Biochemist: Our target is the Stage 0 sporulation protein A homolog from Eubacteriales, perhaps just one domain of it. Everything said here about structure or binding comes from computed models of the target and binder together, not from measurement.
Target sequence: MNILTWDGLADIDSFHGERVMIIDDNEINLEVMQTIFNDFGLHTDAFVSGQKALESYQNSEPFSYQFILIDLNLYGMDGYDIAKFIRSADRQDSKEIPIYAVTANLLPSAKMKATECEMNGYVDKPVNYAALLEMIHSVLGV
Starting binder, our first parent sequence: DEEEEEEEEERRERKEKFLERLERRIERLRERIEEIKEGSGDPDNRERNLEIAEAAIEFLEFLLEIIEEADQ

Computed backbone of the complex, before any changes:
């Protein structure tokens, strides 16, 4: 079902407060994405810094975060390194949380690296929000 | 019957609230665009930030169109 039809939007609570993490050093992109995600019923935690995002993950209960979206072009910490840190964490959800990369880089080498870092896929920039929301809906199984 | 009427009214209210939220978000984004044009924020990212805000408005306006067409 295409989330873009009113039947797909007939219940604006397409999501039910699922907690998601987004990481991007562009503050406007974070504000826009968080606003849109929350309007569709997600509970979105937005971080401009990979370090802050990892601190939040470490302080969270296992399985509290159900989806993670990481911009690969981050100041300071490489987005791939964030994924590797989460995947290597000694906790129950480290291998199961869906992690998707956001990238303007469509090269096969970037896709291969995302796979090597155990990311589940990637999202092209500029963001197509209809497609992104539909993908998240499918991944979470709601 | 009363239960059917309540369910239909709840669906209509959710739709109206969603439309109002979309319109408010579009309005805030337009204000944000004007702030960016007037020099708010990082000047090195002004054009990119305008593109981000404009793309969001385009998506929200598309949603408004879809929802309004479903009523027809």
């Amino acid at each position: 079902m295409n989330i873009l039809t009113w039947d797909g939007l007939a219940d604006i609570d397409s999501f039910h407060g699922e907690r998601v993490m987004i990481i991007d050093d562009n503050e406007i992109n974070l504000e826009v994405m968080q606003t849109i995600f929350n309007d569709f019923g997600l509970h979105t935690d937005a971080f401009v810094s990979g370090q802050k995002a990892l601190e939040s993950y470490q302080n969270s209960e296992p399985f509290s975060y159900q989806f993670i979206l990481i911009d690969l072009n981050l100041y300071g910490m490489d987005g791939y390194d964030i994924a590797k840190f989460i995947r290597s964490a000694d906790r129950q959800d480290s291998k199961e949380i869906p992690i998707y990369a956001v990238t303007a880089n469509l090269l096969p080498s970037a896709k291969m690296k995302a796979t090597e870092c155990e990311m589940n896929g990637y999202v092209d920039k500029p963001v197509n929000y209809a497609a992104l929301l539909e993908m998240i809906h499918s991944v979470l199984g709601v | 019957d009363e239960e059917e009427e309540e369910e239909e009214e709840e669906r209509r209210e959710r739709k109206e609230k969603f439309l109002e939220r979309l319109e408010r978000r579009i309005e805030r984004l337009r204000e944000r665009i004007e702030e960016i044009k007037e020099g708010s924020g990082d000047p090195d990212n002004r054009e990119r930030n305008l593109e981000i805000a404009e793309a969001a408005i385009e998506f929200l306006e598309f949603l408004l169109e879809i929802i309004e067409e479903a009523d027809q």

Biochemist: Take Lys15Ala first, on the binder's helix 1. Is this variant predicted to bind the target less well than the parent sequence?

Structural biologist: No, it is predicted to bind better, so Ala15 joins the parent sequence. Lys15 lay against the target's Trp6, and the much smaller Ala15 still does. My inference is that a charged amine gained little beside that aromatic ring. Elsewhere, the binder's Phe59 picks up the target's Leu133, and its Ile66 picks up Leu9.

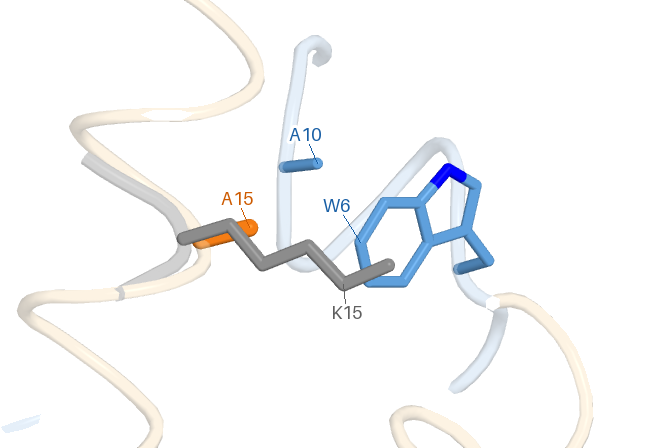
Close-up of Lys15Ala, with the old side chain in gray, the new one in orange and the target's Trp6 and Ala10 in blue. In every panel, a dashed line is a polar contact in that particular model; the text goes by what most predictions agree on, which may be fewer bonds.

Biochemist: Next, three swaps at once: Phe18Tyr and Ile36Leu on helix 1, with Ile52Val on helix 2. What is the expected effect on binding?

Structural biologist: Expected to diminish it greatly; the parent sequence stands. In the parent, Phe18 covers the target's Leu9 and Phe40, Ile36 touches Ile28, and Ile52 touches Asn29. The model can't place the variant reliably, so its new contacts can't be read. All three swaps are modest in size, though Tyr18 does bring a polar hydroxyl to a greasy spot. Which one does the damage is unresolved.

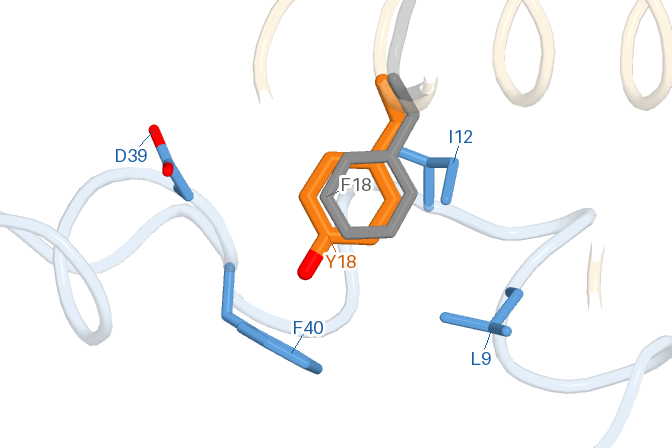
Close-up of Phe18Tyr, with the target's Leu9, Ile12, Asp39 and Phe40.

Biochemist: Now Leu22Ala on helix 1 with Ile66Val on helix 2. Should this pair be considered a downgrade from the parent sequence?

Structural biologist: Yes, a predicted downgrade, and neither swap is kept. Residue 22 has no lasting contact with the target before or after. Ile66 rests on the target's Thr5 and Leu9, whereas the shorter Val66 only grazes Leu4, Thr5 and Trp6. Lost reach at 66 is a plausible reason, but the binder's Arg11 also loses its salt bridge with the target's Asp11, and the two swaps were not separated.

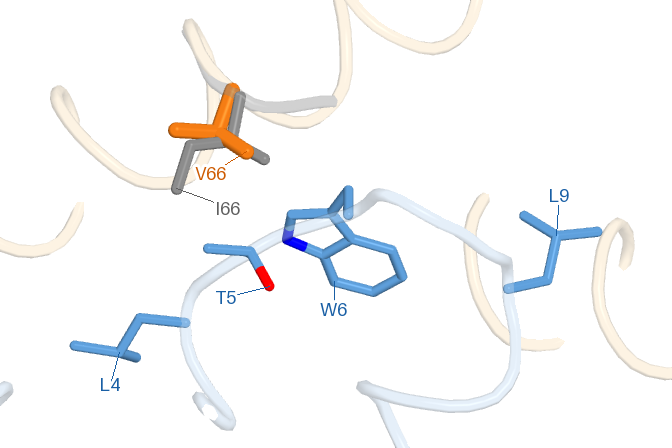
Close-up of Ile66Val, with the target's Leu4, Thr5, Trp6 and Leu9.

Biochemist: Lys37Arg lies near the end of helix 1. Would it bind less well than the parent sequence?

Structural biologist: No, about as well, by prediction, so the parent sequence is unchanged. Neither Lys37 nor Arg37 makes a lasting contact with the target, and both are positively charged, which probably explains the small effect. The binder's Arg14 does lose a hydrogen bond to the backbone of the target's Ala10, with no visible cost in the ranking.

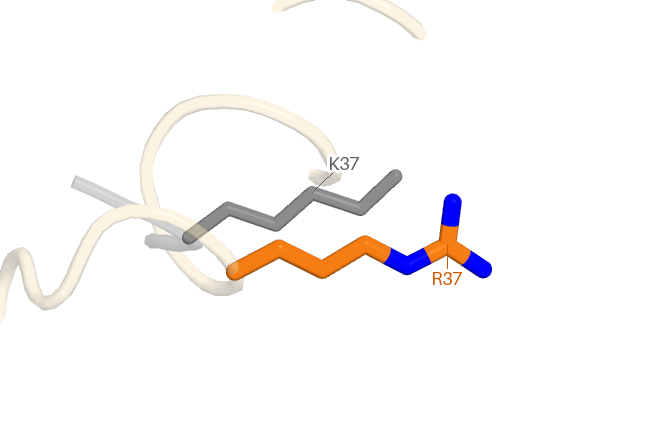
Close-up of Lys37Arg, where no target residue is close enough to be drawn.

Biochemist: Arg11Glu and Phe18Gly come together, both on helix 1. What is the expected effect?

Structural biologist: Expected to diminish binding; both are dropped. Arg11 forms salt bridges with the target's Asp7 and Asp11, while Glu11 merely brushes Ile3. Phe18 covers Leu9 and Phe40, and Gly18, having no side chain, touches nothing steadily. A negative charge facing acids and a missing ring could each hurt, but this round can't apportion the loss.

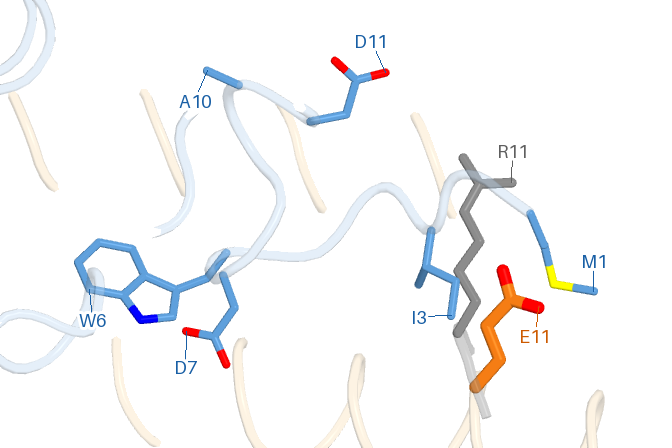
Close-up of Arg11Glu, with the target's Met1, Ile3, Trp6, Asp7, Ala10 and Asp11.

Biochemist: Then Arg11Asp, by itself. Should that variant be considered a downgrade?

Structural biologist: Yes, a predicted downgrade, this time from a single swap. The salt bridges to the target's Asp7 and Asp11 vanish, and Asp11 of the binder sits against Leu9 instead. The likely reason is charge: an acid replaces a base opposite two acids. The binder's Arg14 also loses its hydrogen bond to the backbone of Ala10. Arg11 stays in the parent sequence.

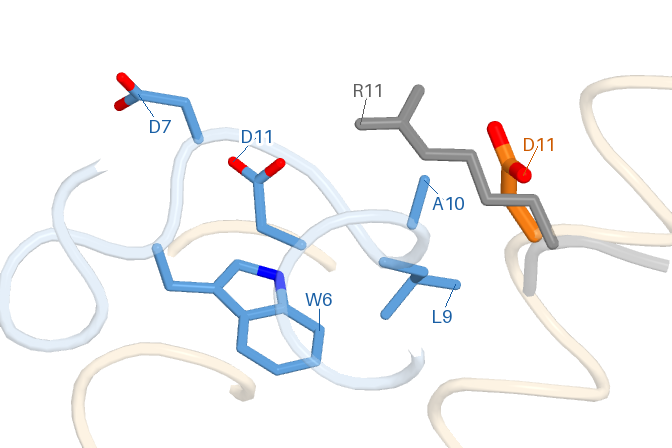
Close-up of Arg11Asp, with the target's Trp6, Asp7, Leu9, Ala10 and Asp11.

Biochemist: Arg21Met and Leu29Lys, again on helix 1: would this variant bind less well than the parent sequence?

Structural biologist: Yes, far less well, by prediction, so neither is kept. Arg21 holds a salt bridge with the target's Asp39, which an uncharged Met21 cannot form. Leu29 only skims Val32, and Lys29 puts a charge near that greasy residue. The variant's pose is too uncertain to show what replaces these contacts, and the two effects remain tangled.

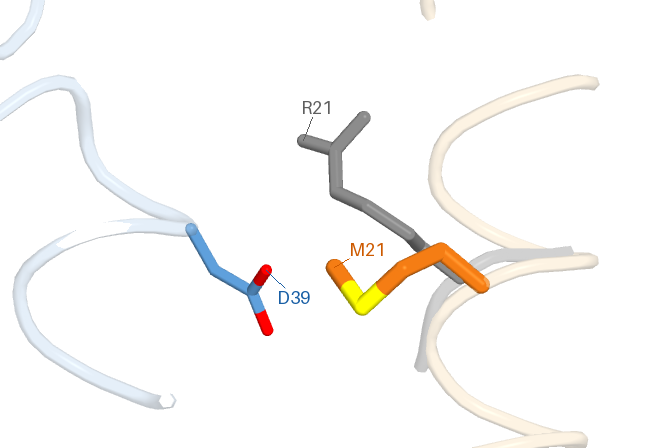
Close-up of Arg21Met, with the variant laid onto the earlier design's pose and the target's Asp39 drawn.

Biochemist: What is the expected effect of Arg11Gln on helix 1 combined with Phe59Ile on helix 2?

Structural biologist: Expected to diminish binding severely; the parent sequence holds. Gln11 has no charge to offer the target's Asp7 and Asp11. Phe59 is the binder's broadest contact, touching Leu4, Ile36, Phe40, Tyr129, Ala130 and Leu133, and Ile59 gives up its aromatic ring. I would suspect both, but the variant has no dependable pose and the round doesn't divide the blame.

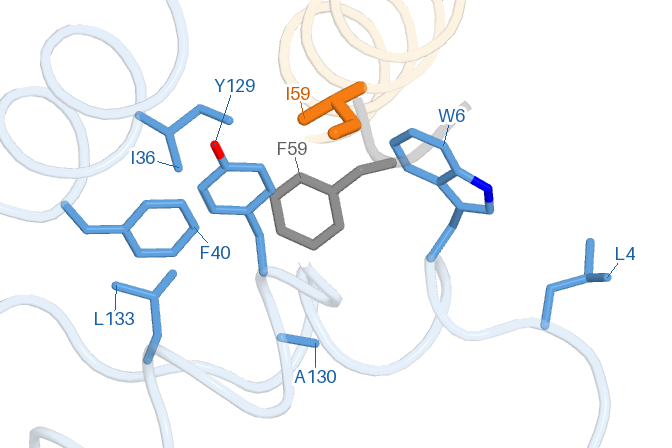
Close-up of Phe59Ile, with the target's Leu4, Trp6, Ile36, Phe40, Tyr129, Ala130 and Leu133.

Biochemist: Asn49Asp, at the start of helix 2, is a single swap. Is it a downgrade from the parent sequence?

Structural biologist: Yes, a predicted downgrade, so Asn49 remains. Yet the local contacts look identical: Asn49 and Asp49 both hydrogen-bond to the target's Asn26 and rest on Ile28. Ile66 of the binder loses Thr5, while its Ala56 gains Val32. Those contacts don't really explain the drop. The swap does add a negative charge, but blaming it would be a guess.

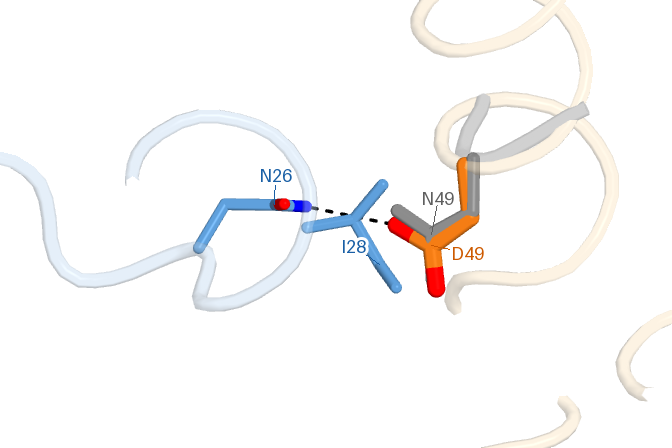
Close-up of Asn49Asp, with the target's Asn26 and Ile28.

Biochemist: Back on helix 1, would Arg25His with Leu29Phe bind less well than the parent sequence?

Structural biologist: No, the pair is predicted to bind better, and both swaps are carried forward. His25 still rests on the target's Thr35 and trades Arg25's salt bridge with Asp39 for a hydrogen bond. Leu29 only grazed Val32; Phe29 covers Glu31, Val32 and Thr35. The larger aromatic surface probably helps, though the swaps were not tested apart. The binder's Arg28 also gains a hydrogen bond to Thr35, while Arg11 loses its salt bridge with Asp11.

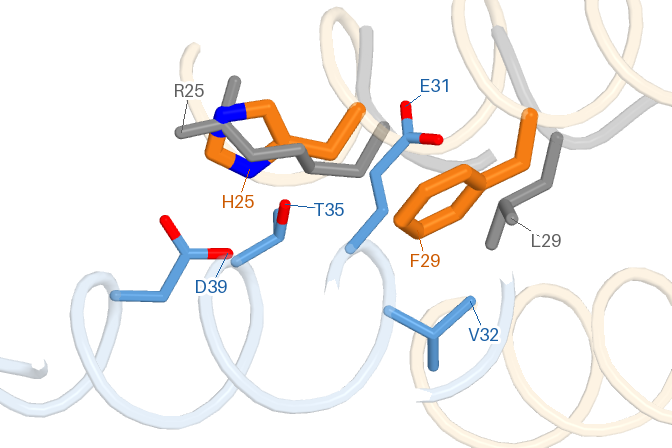
Close-up of Arg25His and Leu29Phe, with the target's Glu31, Val32, Thr35 and Asp39.

Biochemist: From that new parent sequence, what is the expected effect of Ala15Met and Arg28Met on helix 1 plus Asn49Leu on helix 2?

Structural biologist: Expected to diminish binding, so all three are dropped. Met15 leaves the target's Trp6 and Ala10 and barely meets Ile12. Met28 keeps Thr35 but loses a hydrogen bond to it and a salt bridge with Glu31. Leu49 keeps Ile28 but loses the hydrogen bond to Asn26. Lost polar partners are a reasonable suspicion, with no single swap isolated.

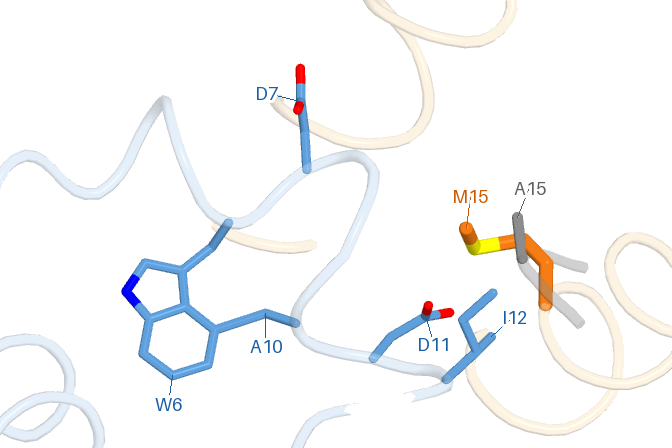
Close-up of Ala15Met, with the target's Trp6, Asp7, Ala10, Asp11 and Ile12.

Biochemist: Consider Ala15Leu on helix 1 with Ala55Ile and Ala56Gly on helix 2. Is that a downgrade?

Structural biologist: No, a predicted upgrade, and all three enter the parent sequence. Leu15 stays on the target's Trp6 but leaves Ala10. Ile55 reaches Tyr129, which Ala55 did not, while Gly56 only skims Val32 and Ile36, where Ala56 had sat on Val32. The added greasy contact at 55 may help, but credit can't be assigned within the trio.

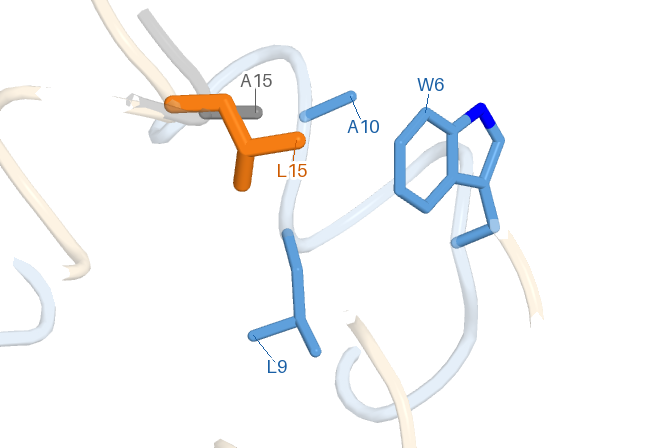
Close-up of Ala15Leu, with the target's Trp6, Leu9 and Ala10.

Biochemist: Three swaps on helix 2: Arg48Glu, Leu63Gly and Ile66Leu. Would they bind less well than the parent sequence?

Structural biologist: No, about as well, by prediction, and the parent sequence stays. That is surprising on contacts alone. Gly63 gives up the target's Leu9 and Phe40, and Leu66 gives up Leu9. Glu48 gains only a glancing touch on Asn26 and Lys125. The contacts don't show what, if anything, compensates.

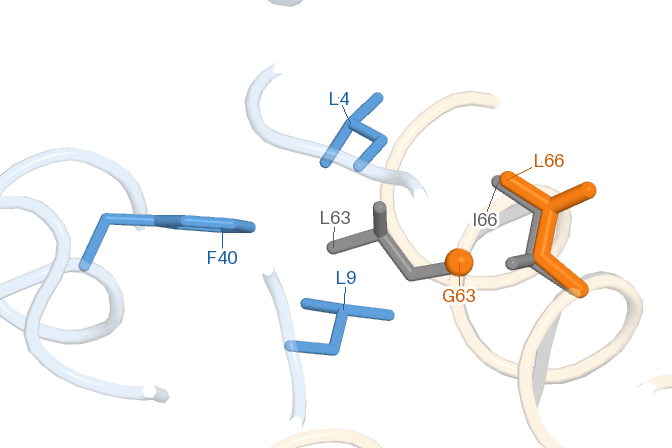
Close-up of Ile66Leu and Leu63Gly, with the target's Leu4, Leu9 and Phe40.

Biochemist: And His25Ile on helix 1 with Ile66Leu on helix 2: what effect is expected?

Structural biologist: Expected to have no real effect, so His25 and Ile66 stay. Ile25 loses the hydrogen bond to the target's Asp39 but still lies against Asp39 and Thr35. Leu66 exchanges Leu9 for Leu4. Retained contact at both sites may be why the pair comes out even.

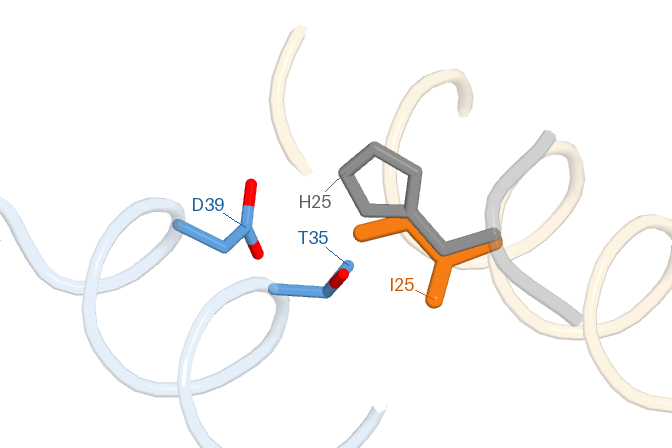
Close-up of His25Ile, with the target's Thr35 and Asp39.

Biochemist: Is the combination of Arg11Lys and Arg14Tyr on helix 1 with Ile52Met on helix 2 a downgrade?

Structural biologist: Yes, a large one, by prediction; none is kept. Lys11 still touches the target's Ala10. Tyr14 loses Arg14's hydrogen bond to the backbone of Asp11 and lies on Ile12 instead. Met52 keeps Asn29 but loses Ile28 and Val32. The losses at 14 and 52 are the likelier culprits, though the round can't tell them apart.

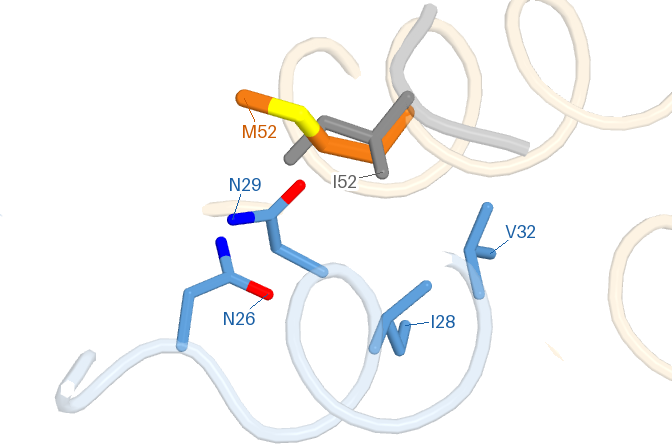
Close-up of Ile52Met, with the target's Asn26, Ile28, Asn29 and Val32.

Biochemist: Phe59Trp is a single swap on helix 2. Would it bind less well than the parent sequence?

Structural biologist: Yes, far less well, by prediction, so Phe59 stays. Trp59 keeps most of Phe59's contacts, losing only the target's Leu4. Elsewhere, however, the binder's Arg11 loses Ala10, Phe18 loses Leu9 and Ile55 loses Tyr129. Perhaps the bulkier ring system fits poorly and disturbs its surroundings.

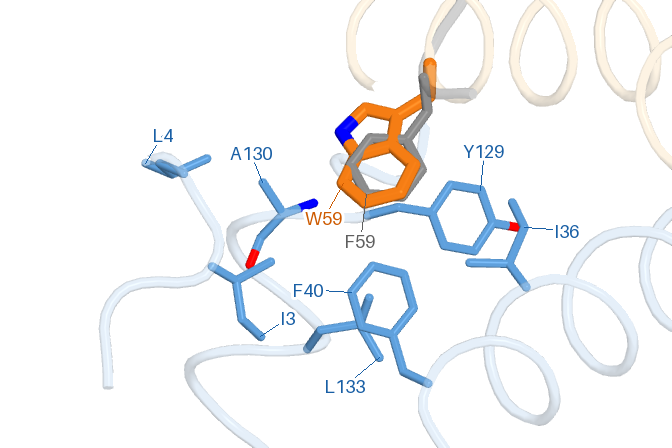
Close-up of Phe59Trp, with the target's Ile3, Leu4, Ile36, Phe40, Tyr129, Ala130 and Leu133.

Biochemist: So which design finishes best, and how does it differ from the start?

Structural biologist: The parent sequence from the Ala15Leu, Ala55Ile and Ala56Gly round. It carries Leu15, His25, Phe29, Ile55 and Gly56, and is predicted to bind far better than the starting binder.
Final binder sequence: DEEEEEEEEERRERLEKFLERLERHIERFRERIEEIKEGSGDPDNRERNLEIAEIGIEFLEFLLEIIEEADQ

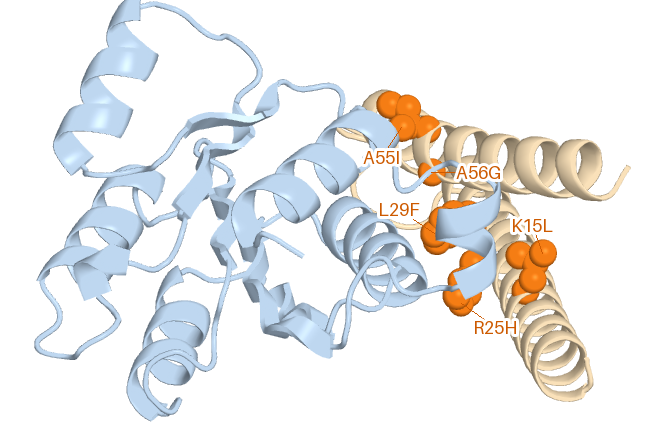
The whole final complex, with the target in pale blue, the binder in pale orange and the side chains that differ from the start as orange spheres.

Biochemist: What, then, does this target want from a binder?

Structural biologist: The predictions favor a greasy core edged with well-placed charge. At the core, keep Phe59: Trp59 alone costs a great deal, and Ile59 fell in a pair. Phe18 and Ile52 also look worth keeping, though their swaps were never tested alone. Position 15, facing the target's Trp6, favors Ala over Lys; Leu15 arrived in a winning trio, Met15 in a losing one. Phe29 and His25 improved the design together, while Ile25 broke even alongside Leu66.

At the edge, the target's Asp7, Asp11, Asp39 and Glu31 suit basic side chains. Keep Arg11 and avoid an acid there, as Arg11Asp shows by itself. Arg21, Arg14 and Arg28 have sensible partners too, but the evidence for each comes from combined swaps. Keep Asn49, since even the close mimic Asp49 scores worse. Position 66 appears to tolerate Leu, and position 37 accepts Lys or Arg. The separate contributions of Ile55 and Gly56 remain open.